# Shaping a minibinder against an Aurantiacibacter phosphatase

The target is a TIGR01244 family phosphatase from Aurantiacibacter, possibly a single domain of the full protein. The binder is a 77-residue minibinder.

Target sequence: MEPTKLSETLSVAGQVTAEEVEQLAEAGFKSIICNRPDDEEPGQPDFADIAAAAQAQGMEVRHIPVDAMHPVEMQKDEFARALAEMPAPVLAYCRTGNRCTMLHHAVSG

Starting binder: SMREELLKALEQAKDDLYENDVDPADVEIAVSMFRSMLAQGPNGEGAREAFAKFLELVREMMENARRKKARKKKGKR

Structure prediction before any mutation:
Amino acid sequence: MEPTKLSETLSVAGQVTAEEVEQLAEAGFKSIICNRPDDEEPGQPDFADIAAAAQAQGMEVRHIPVDAMHPVEMQKDEFARALAEMPAPVLAYCRTGNRCTMLHHAVSG
Amino acid sequence: SMREELLKALEQAKDDLYENDVDPADVEIAVSMFRSMLAQGPNGEGAREAFAKFLELVREMMENARRKKARKKKGKR
């Protein structure tokens, strides 16, 4: 998994695994934001499992899902607050990283 | 009008995203995001600047799709 850096404090990626969370901690990430709703695809890791892996590494974790029912405009203020509150660097993920990138553009605009 | 020009350009960007194999769910979310930004009433210069930033997002989404395609091709060798 190769995160794409969007700012001094934020990188984005597609879906991560619990094993990859350990790699993110080793790379120095302090926080994870999940922008993906649970149950989008068969075999998708549950947010709870990713959160448990992150917490086991001492990382903060937050779930701010984006989809058709929870669009970027609805979620952007919570995303901005999370970025201001959570220890940097932050890794945000969804299925592809695109929704995370959309949120970044919405809060940076 | 500026708004009409930007909505037309948005439709072109949507077509480009689909033609470049960007995930359809991501395309719809991105288009919805920009339509919401226009509906909030950005004025002339602000609307053009917002669209320029939106085009940066569009380019990045298409680039990610190209990278995914390139990795798949290499993995088959």

The site combines a target helix bearing Asn98, Arg99, Thr101, Met102 and His105 with the preceding loop (Arg95, Thr96) and the stretch from Asp67 to Glu73. The binder faces it with helices 2 and 3, while its loop residue Asp23 forms a salt bridge with the target's Arg95.

All structures and effects on binding here are computed rather than measured. Each variant makes one swap in the binder and is compared with the template, the best design so far.

## 1. Ser36 to Val

With valine in place at 36, predicted binding stays about level. The serine, on helix 2, only grazes the target's Glu73, and valine finds no lasting partner. The binder's Lys53 gains a hydrogen bond to the backbone of target Gly109, without evident benefit. The template keeps serine.

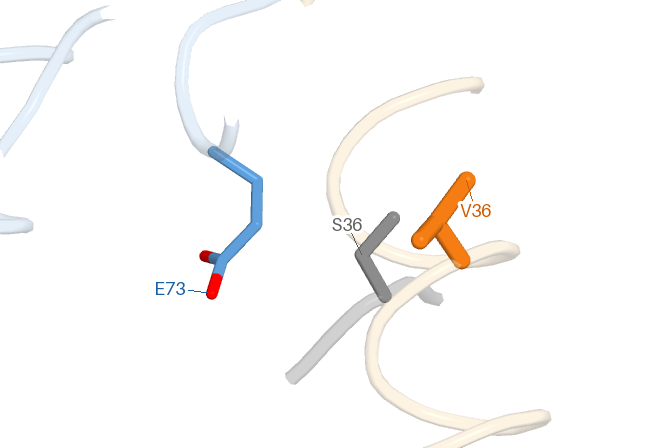
Ser36 to Val, with the old side chain in gray, the new one in orange and the target's Glu73 in blue. The close-ups each come from a single predicted structure, whose polar contacts are dashed; the discussion ignores those that don't recur across predictions.

## 2. Ser32 to Arg

What arginine at 32 produces is tighter predicted binding. Serine at this helix 2 position has no stable contact with the target. Arginine hydrogen-bonds to the backbone of target Ala68, rests against Pro71 and forms a salt bridge with Glu73. Its length and positive charge probably let it use a surface that serine cannot reach. This variant becomes the template.

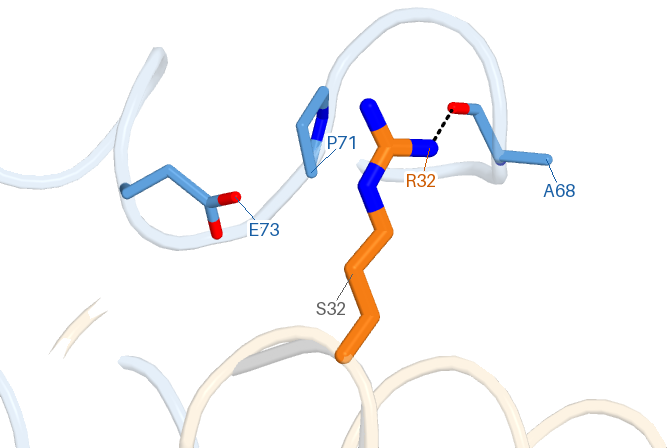
Ser32 to Arg beside the target's Ala68, Pro71 and Glu73.

## 3. Ile29 to Leu

Binding is evaluated for leucine at 29, which is predicted to help greatly. Isoleucine, on helix 2, lies against the target's Asp67, Arg99 and Met102; leucine keeps these and adds Pro71. Elsewhere, the binder's Arg67 settles against target Thr4. The two isomers are equal in size, but leucine branches farther from the backbone, which may suit both this surface and the helix. Leu29 is carried forward.

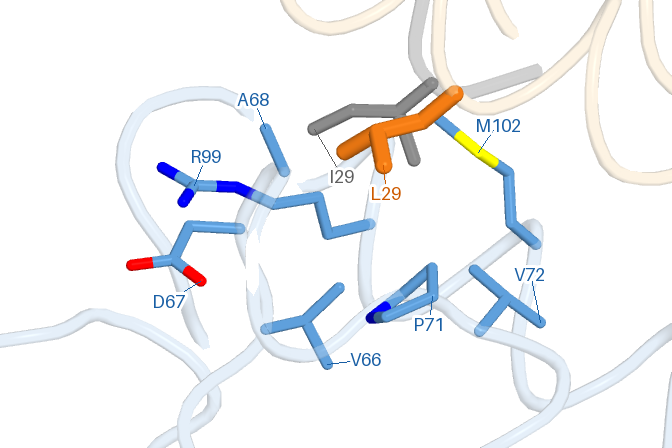
Ile29 to Leu among target residues including Asp67, Pro71, Arg99 and Met102.

## 4. Ser36 to Val

With valine at 36 in the updated template, predicted binding falls sharply. Ser36 now leans on the target's Glu73, and valine does not replace that contact. The binder also loses Arg32's hydrogen bond to target Ala68, and the packing of Glu60 and Arg67 against target Thr101 and Thr4, respectively. Such scattered losses suggest a shifted pose. A swap that is neutral in one template can be costly in another, and Ser36 stays.

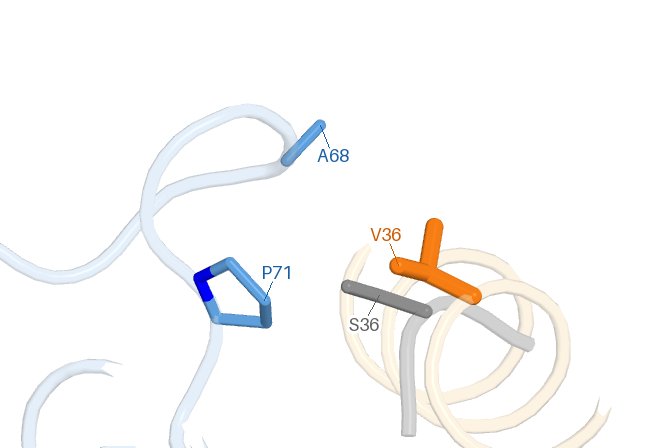
Ser36 to Val near the target's Ala68 and Pro71, with the old binder laid onto the new pose.

## 5. Met61 to Ala

What alanine at 61 produces is much weaker modelled binding. Methionine reaches from helix 3 to the target's Asn98 and Met102, whereas the alanine variant cannot be placed reliably on the target. A lone methyl group presumably leaves a gap in the middle of the interface. The template is unchanged.

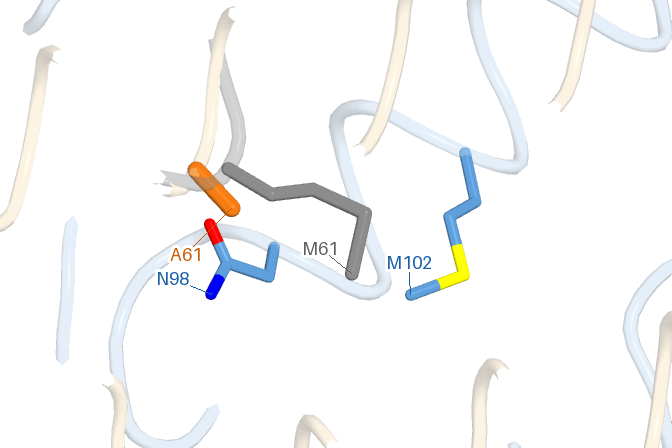
Met61 to Ala beside the target's Asn98 and Met102.

## 6. Leu29 to Tyr

Tyrosine at 29, once evaluated, is predicted to hurt binding badly. Leucine fits among the target's Asp67, Pro71, Arg99 and Met102, but with tyrosine no trustworthy arrangement emerges. The rigid ring and its hydroxyl may need more room than this spot offers. Leu29 remains.

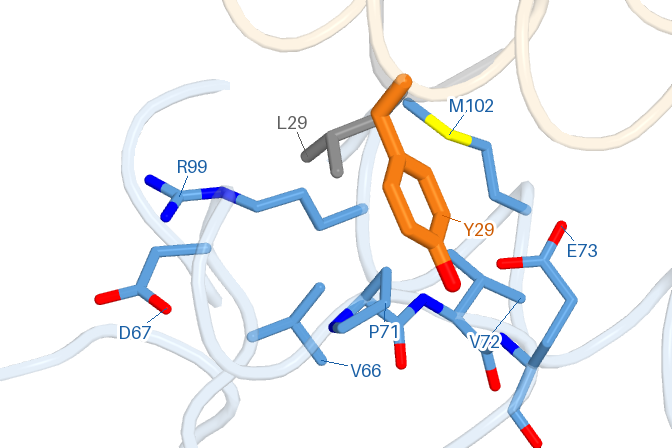
Leu29 to Tyr, laid onto the template's pose near the target's Asp67, Pro71, Arg99 and Met102.

## 7. Arg67 to Tyr

With tyrosine at binder position 67, computed binding drops steeply. The arginine, on helix 3, both touches and hydrogen-bonds to the target's Thr4; the variant's position on the target is uncertain. Tyrosine can hydrogen-bond too, but may lack the flexible reach or the charge needed here. The swap is dropped.

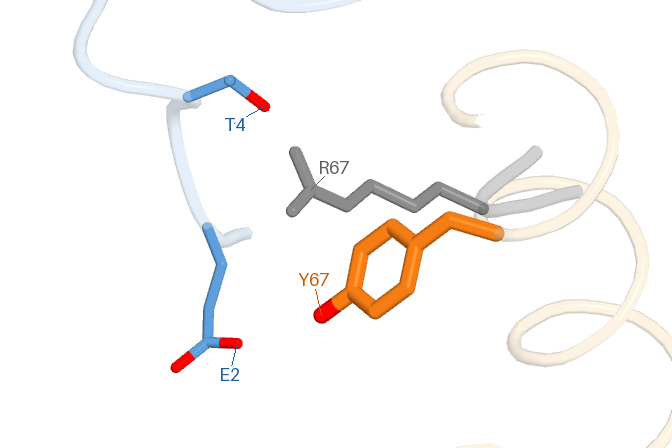
Arg67 to Tyr, laid onto the template's pose beside the target's Glu2 and Thr4.

## 8. Lys53 to Asp

Aspartate at 53 produces far weaker predicted binding. Lysine, on helix 3, only brushes the target's His105 and Gly109, while aspartate makes a backbone hydrogen bond with His105. These contacts do not explain the loss, though the reversed charge or aspartate's poor helix-forming tendency could contribute. The template keeps lysine.

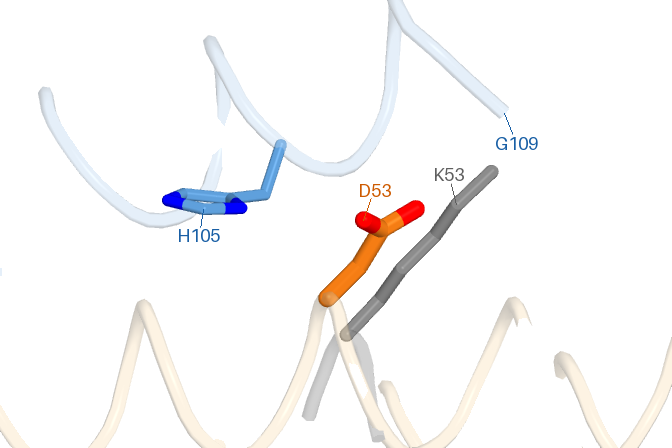
Lys53 to Asp near the target's His105 and Gly109.

## 9. Lys53 to Arg

Binding is evaluated for arginine at 53, which is predicted neither to help nor to hurt appreciably. Like lysine, it skims the target's His105 and Gly109, now with Ser108 as well, while the binder's Arg67 loses its packing against target Thr4. Beside the aspartate result, this suggests that a long, positive side chain suits the position even without firm contacts. Lys53 stays.

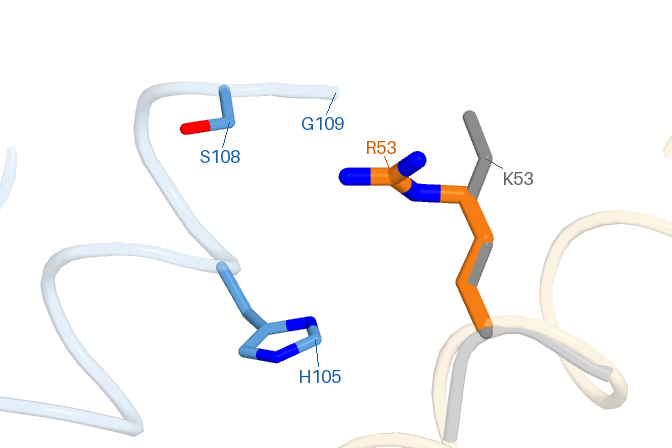
Lys53 to Arg near the target's His105, Ser108 and Gly109.

## 10. Asp26 to Arg

With arginine in place at 26, predicted binding falls a long way. The aspartate, on helix 2, hydrogen-bonds to the target's Thr96 and Asn98, lies against Asn98 and Met102, and forms a salt bridge with Arg99. The variant finds no convincing placement, plausibly because it brings a bulky positive group toward the positive Arg99. Asp26 is retained.

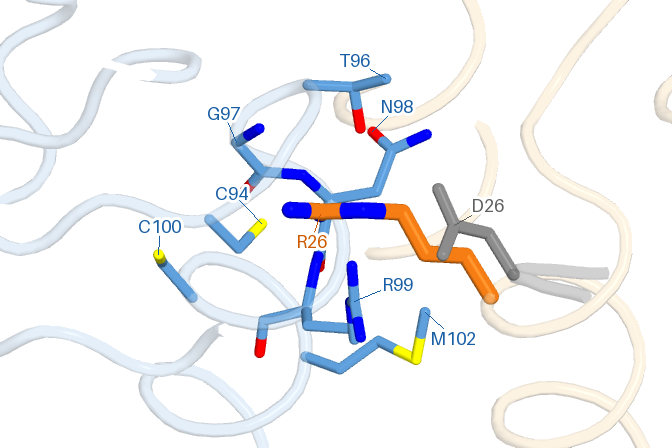
Asp26 to Arg, laid onto the template's pose near the target's Thr96, Asn98, Arg99 and Met102.

## 11. Leu29 to Asn

What asparagine at 29 produces is much weaker computed binding. Of leucine's target partners, Asp67, Pro71 and Arg99 are lost and only Met102 remains. Along helix 2, the binder also loses Asp26's salt bridge to target Arg99, Ala30's contact with target Met102 and Arg32's hydrogen bond to target Ala68.

On helix 3, the binder's Glu60, Asn64 and Arg67 gain contacts with the target's Leu6, Thr4 and Glu2, respectively, without making up the difference. Leucine's nonpolar bulk seems to keep its neighbours seated, and it stays in the template.

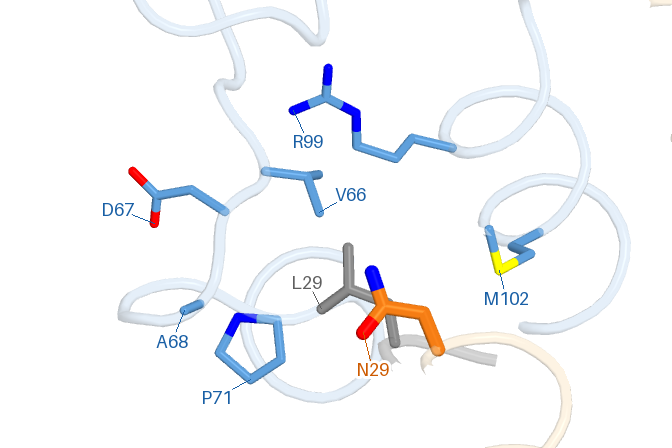
Leu29 to Asn among target residues including Asp67, Pro71, Arg99 and Met102.

## 12. Leu29 to Pro

Evaluated at the same position, proline is predicted to hurt binding severely. Leucine's fit between the target's Pro71 and Met102 gives way to a complex too uncertain to interpret. Proline lacks the backbone NH used in helical hydrogen bonding, so it probably distorts helix 2 as well as filling less space. The template is unchanged.

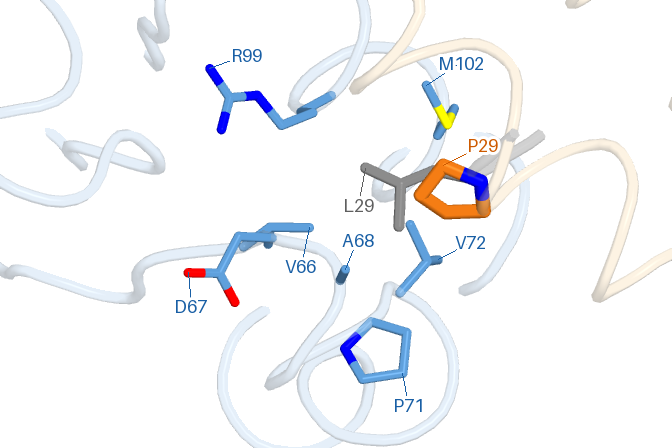
Leu29 to Pro, laid onto the template's pose near the target's Asp67, Pro71, Arg99 and Met102.

## 13. Leu57 to Gln

With glutamine at 57, modelled binding plunges. This helix 3 leucine nestles against the target's Thr101, Met102 and His105, and the variant has no dependable bound arrangement. Burying a polar amide costs energy unless it finds hydrogen-bond partners, which may be the difficulty here. Leu57 is kept.

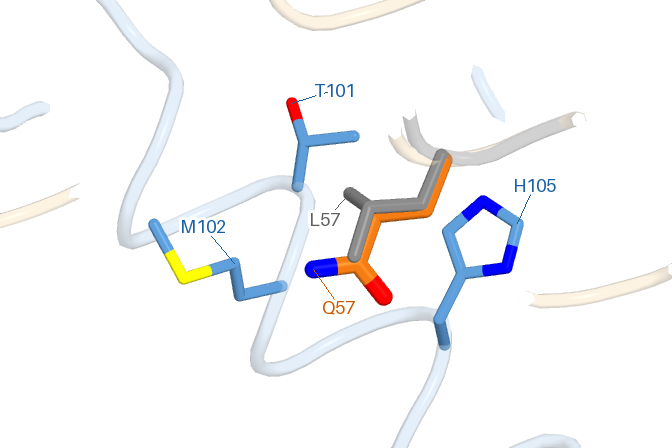
Leu57 to Gln, laid onto the template's pose beside the target's Thr101, Met102 and His105.

## 14. Asp26 to Asn

Asparagine at 26 produces far weaker predicted binding. The variant cannot be positioned with confidence, although asparagine is close to aspartate in shape and could in principle still hydrogen-bond to the target's Thr96 and Asn98. It cannot form the salt bridge with target Arg99. Both swaps at this position therefore point to the negative charge as the likely requirement, and Asp26 stays.

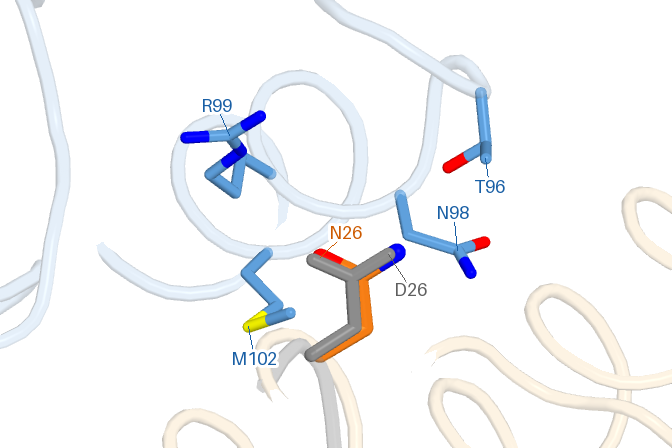
Asp26 to Asn, laid onto the template's pose near the target's Thr96, Asn98, Arg99 and Met102.

## 15. Ser36 to Arg

Binding is evaluated for arginine at 36, which makes little predicted difference. It keeps serine's contact with the target's Glu73 and adds a salt bridge to it, while the binder's Glu56 comes to rest on target His105. The cost of shedding water and immobilising a long side chain may cancel the gain. The template keeps serine.

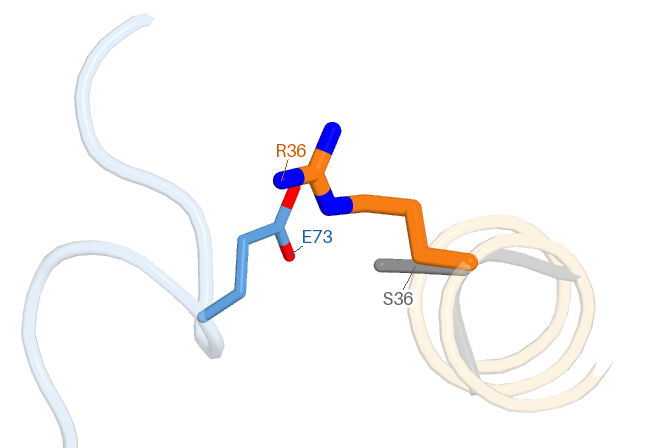
Ser36 to Arg beside the target's Glu73.

## 16. Lys68 to Glu

With glutamate at binder position 68, predicted binding rises. The lysine, on helix 3, touches the target's Thr96 but holds its positive charge near Arg95. Glutamate keeps the Thr96 contact and hydrogen-bonds to the backbone of target Gly14, and the binder's Arg71 gains a hydrogen bond to the backbone of target Gln15.

In exchange, the binder's Lys72 now approaches the like charge of Arg95, its Asp26 loses the hydrogen bond to target Asn98, and its Ala30 parts from target Met102. The new bonds and the relief of repulsion at 68 apparently outweigh these costs. This variant becomes the template.

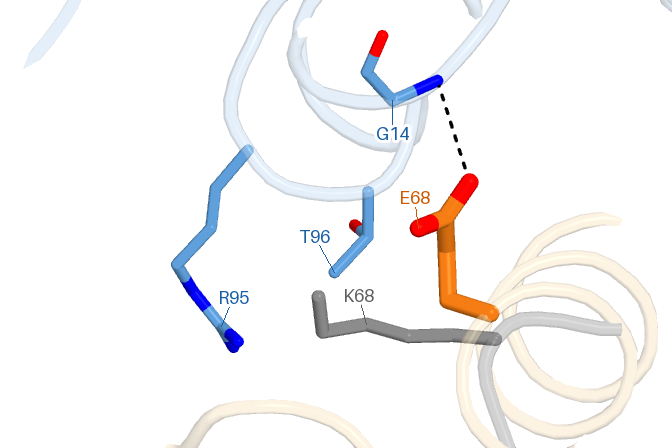
Lys68 to Glu near the target's Gly14, Arg95 and Thr96.

## 17. Met61 to Ala

What alanine at 61 produces in this template is, again, much weaker predicted binding. Without methionine lying against the target's Asn98 and Met102, no credible complex emerges. The gain from Glu68 seems unable to replace that central packing, so Met61 remains.

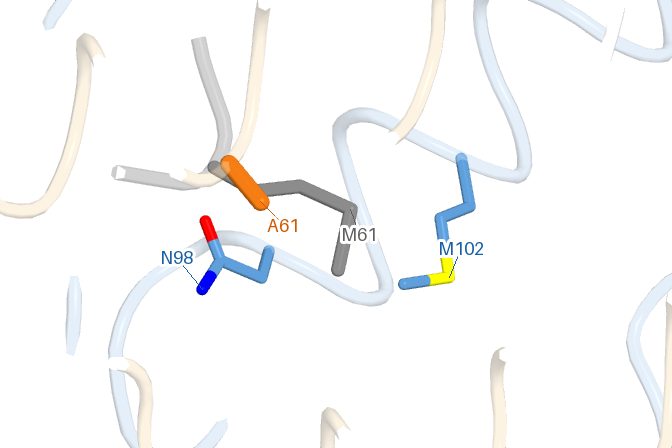
Met61 to Ala with the target's Asn98 and Met102.

## What this target wants from a binder

The best design carries Ser32 to Arg, Ile29 to Leu and Lys68 to Glu. It is predicted to bind far better than the starting binder, with a confidently modelled interface.

Final binder: SMREELLKALEQAKDDLYENDVDPADVELAVRMFRSMLAQGPNGEGAREAFAKFLELVREMMENARREKARKKKGKR

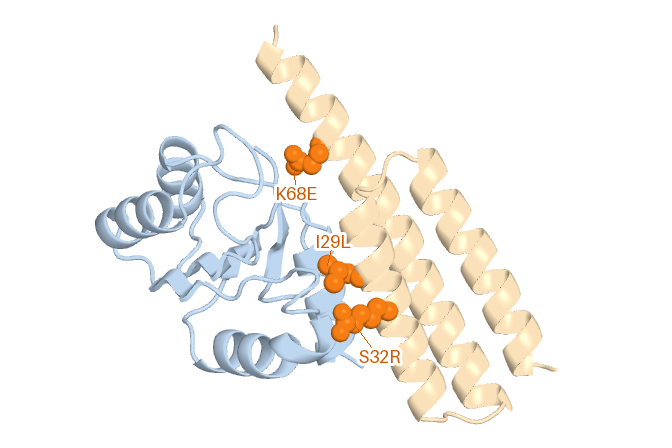
The whole final complex, with the target in pale blue, the binder in pale orange and the side chains that differ from the start as orange spheres.

The predictions favor a nonpolar core around the target's Met102, supplied by the binder's Leu29, Leu57 and Met61. Shape appears to matter at 29, where leucine clearly beats even isoleucine. Beside this core, they favor a negative charge at binder position 26, facing the target's Arg99.

Around the edge, they favor long, charged binder side chains: Arg32 reaching target Ala68 and Pro71, Arg67 meeting target Thr4, and Glu68 near target Gly14 and Thr96. Binder position 53 accepts lysine or arginine, and 36 accepts serine or arginine.

The predictions weigh against shrinking Met61 to alanine, putting polar amides at 29 or 57, placing tyrosine or proline at 29, and neutralising or reversing Asp26. Tyrosine at 67, aspartate at 53 and, once Arg32 and Leu29 are present, valine at 36 are also disfavored, so even a lightly touching position may not be free to change.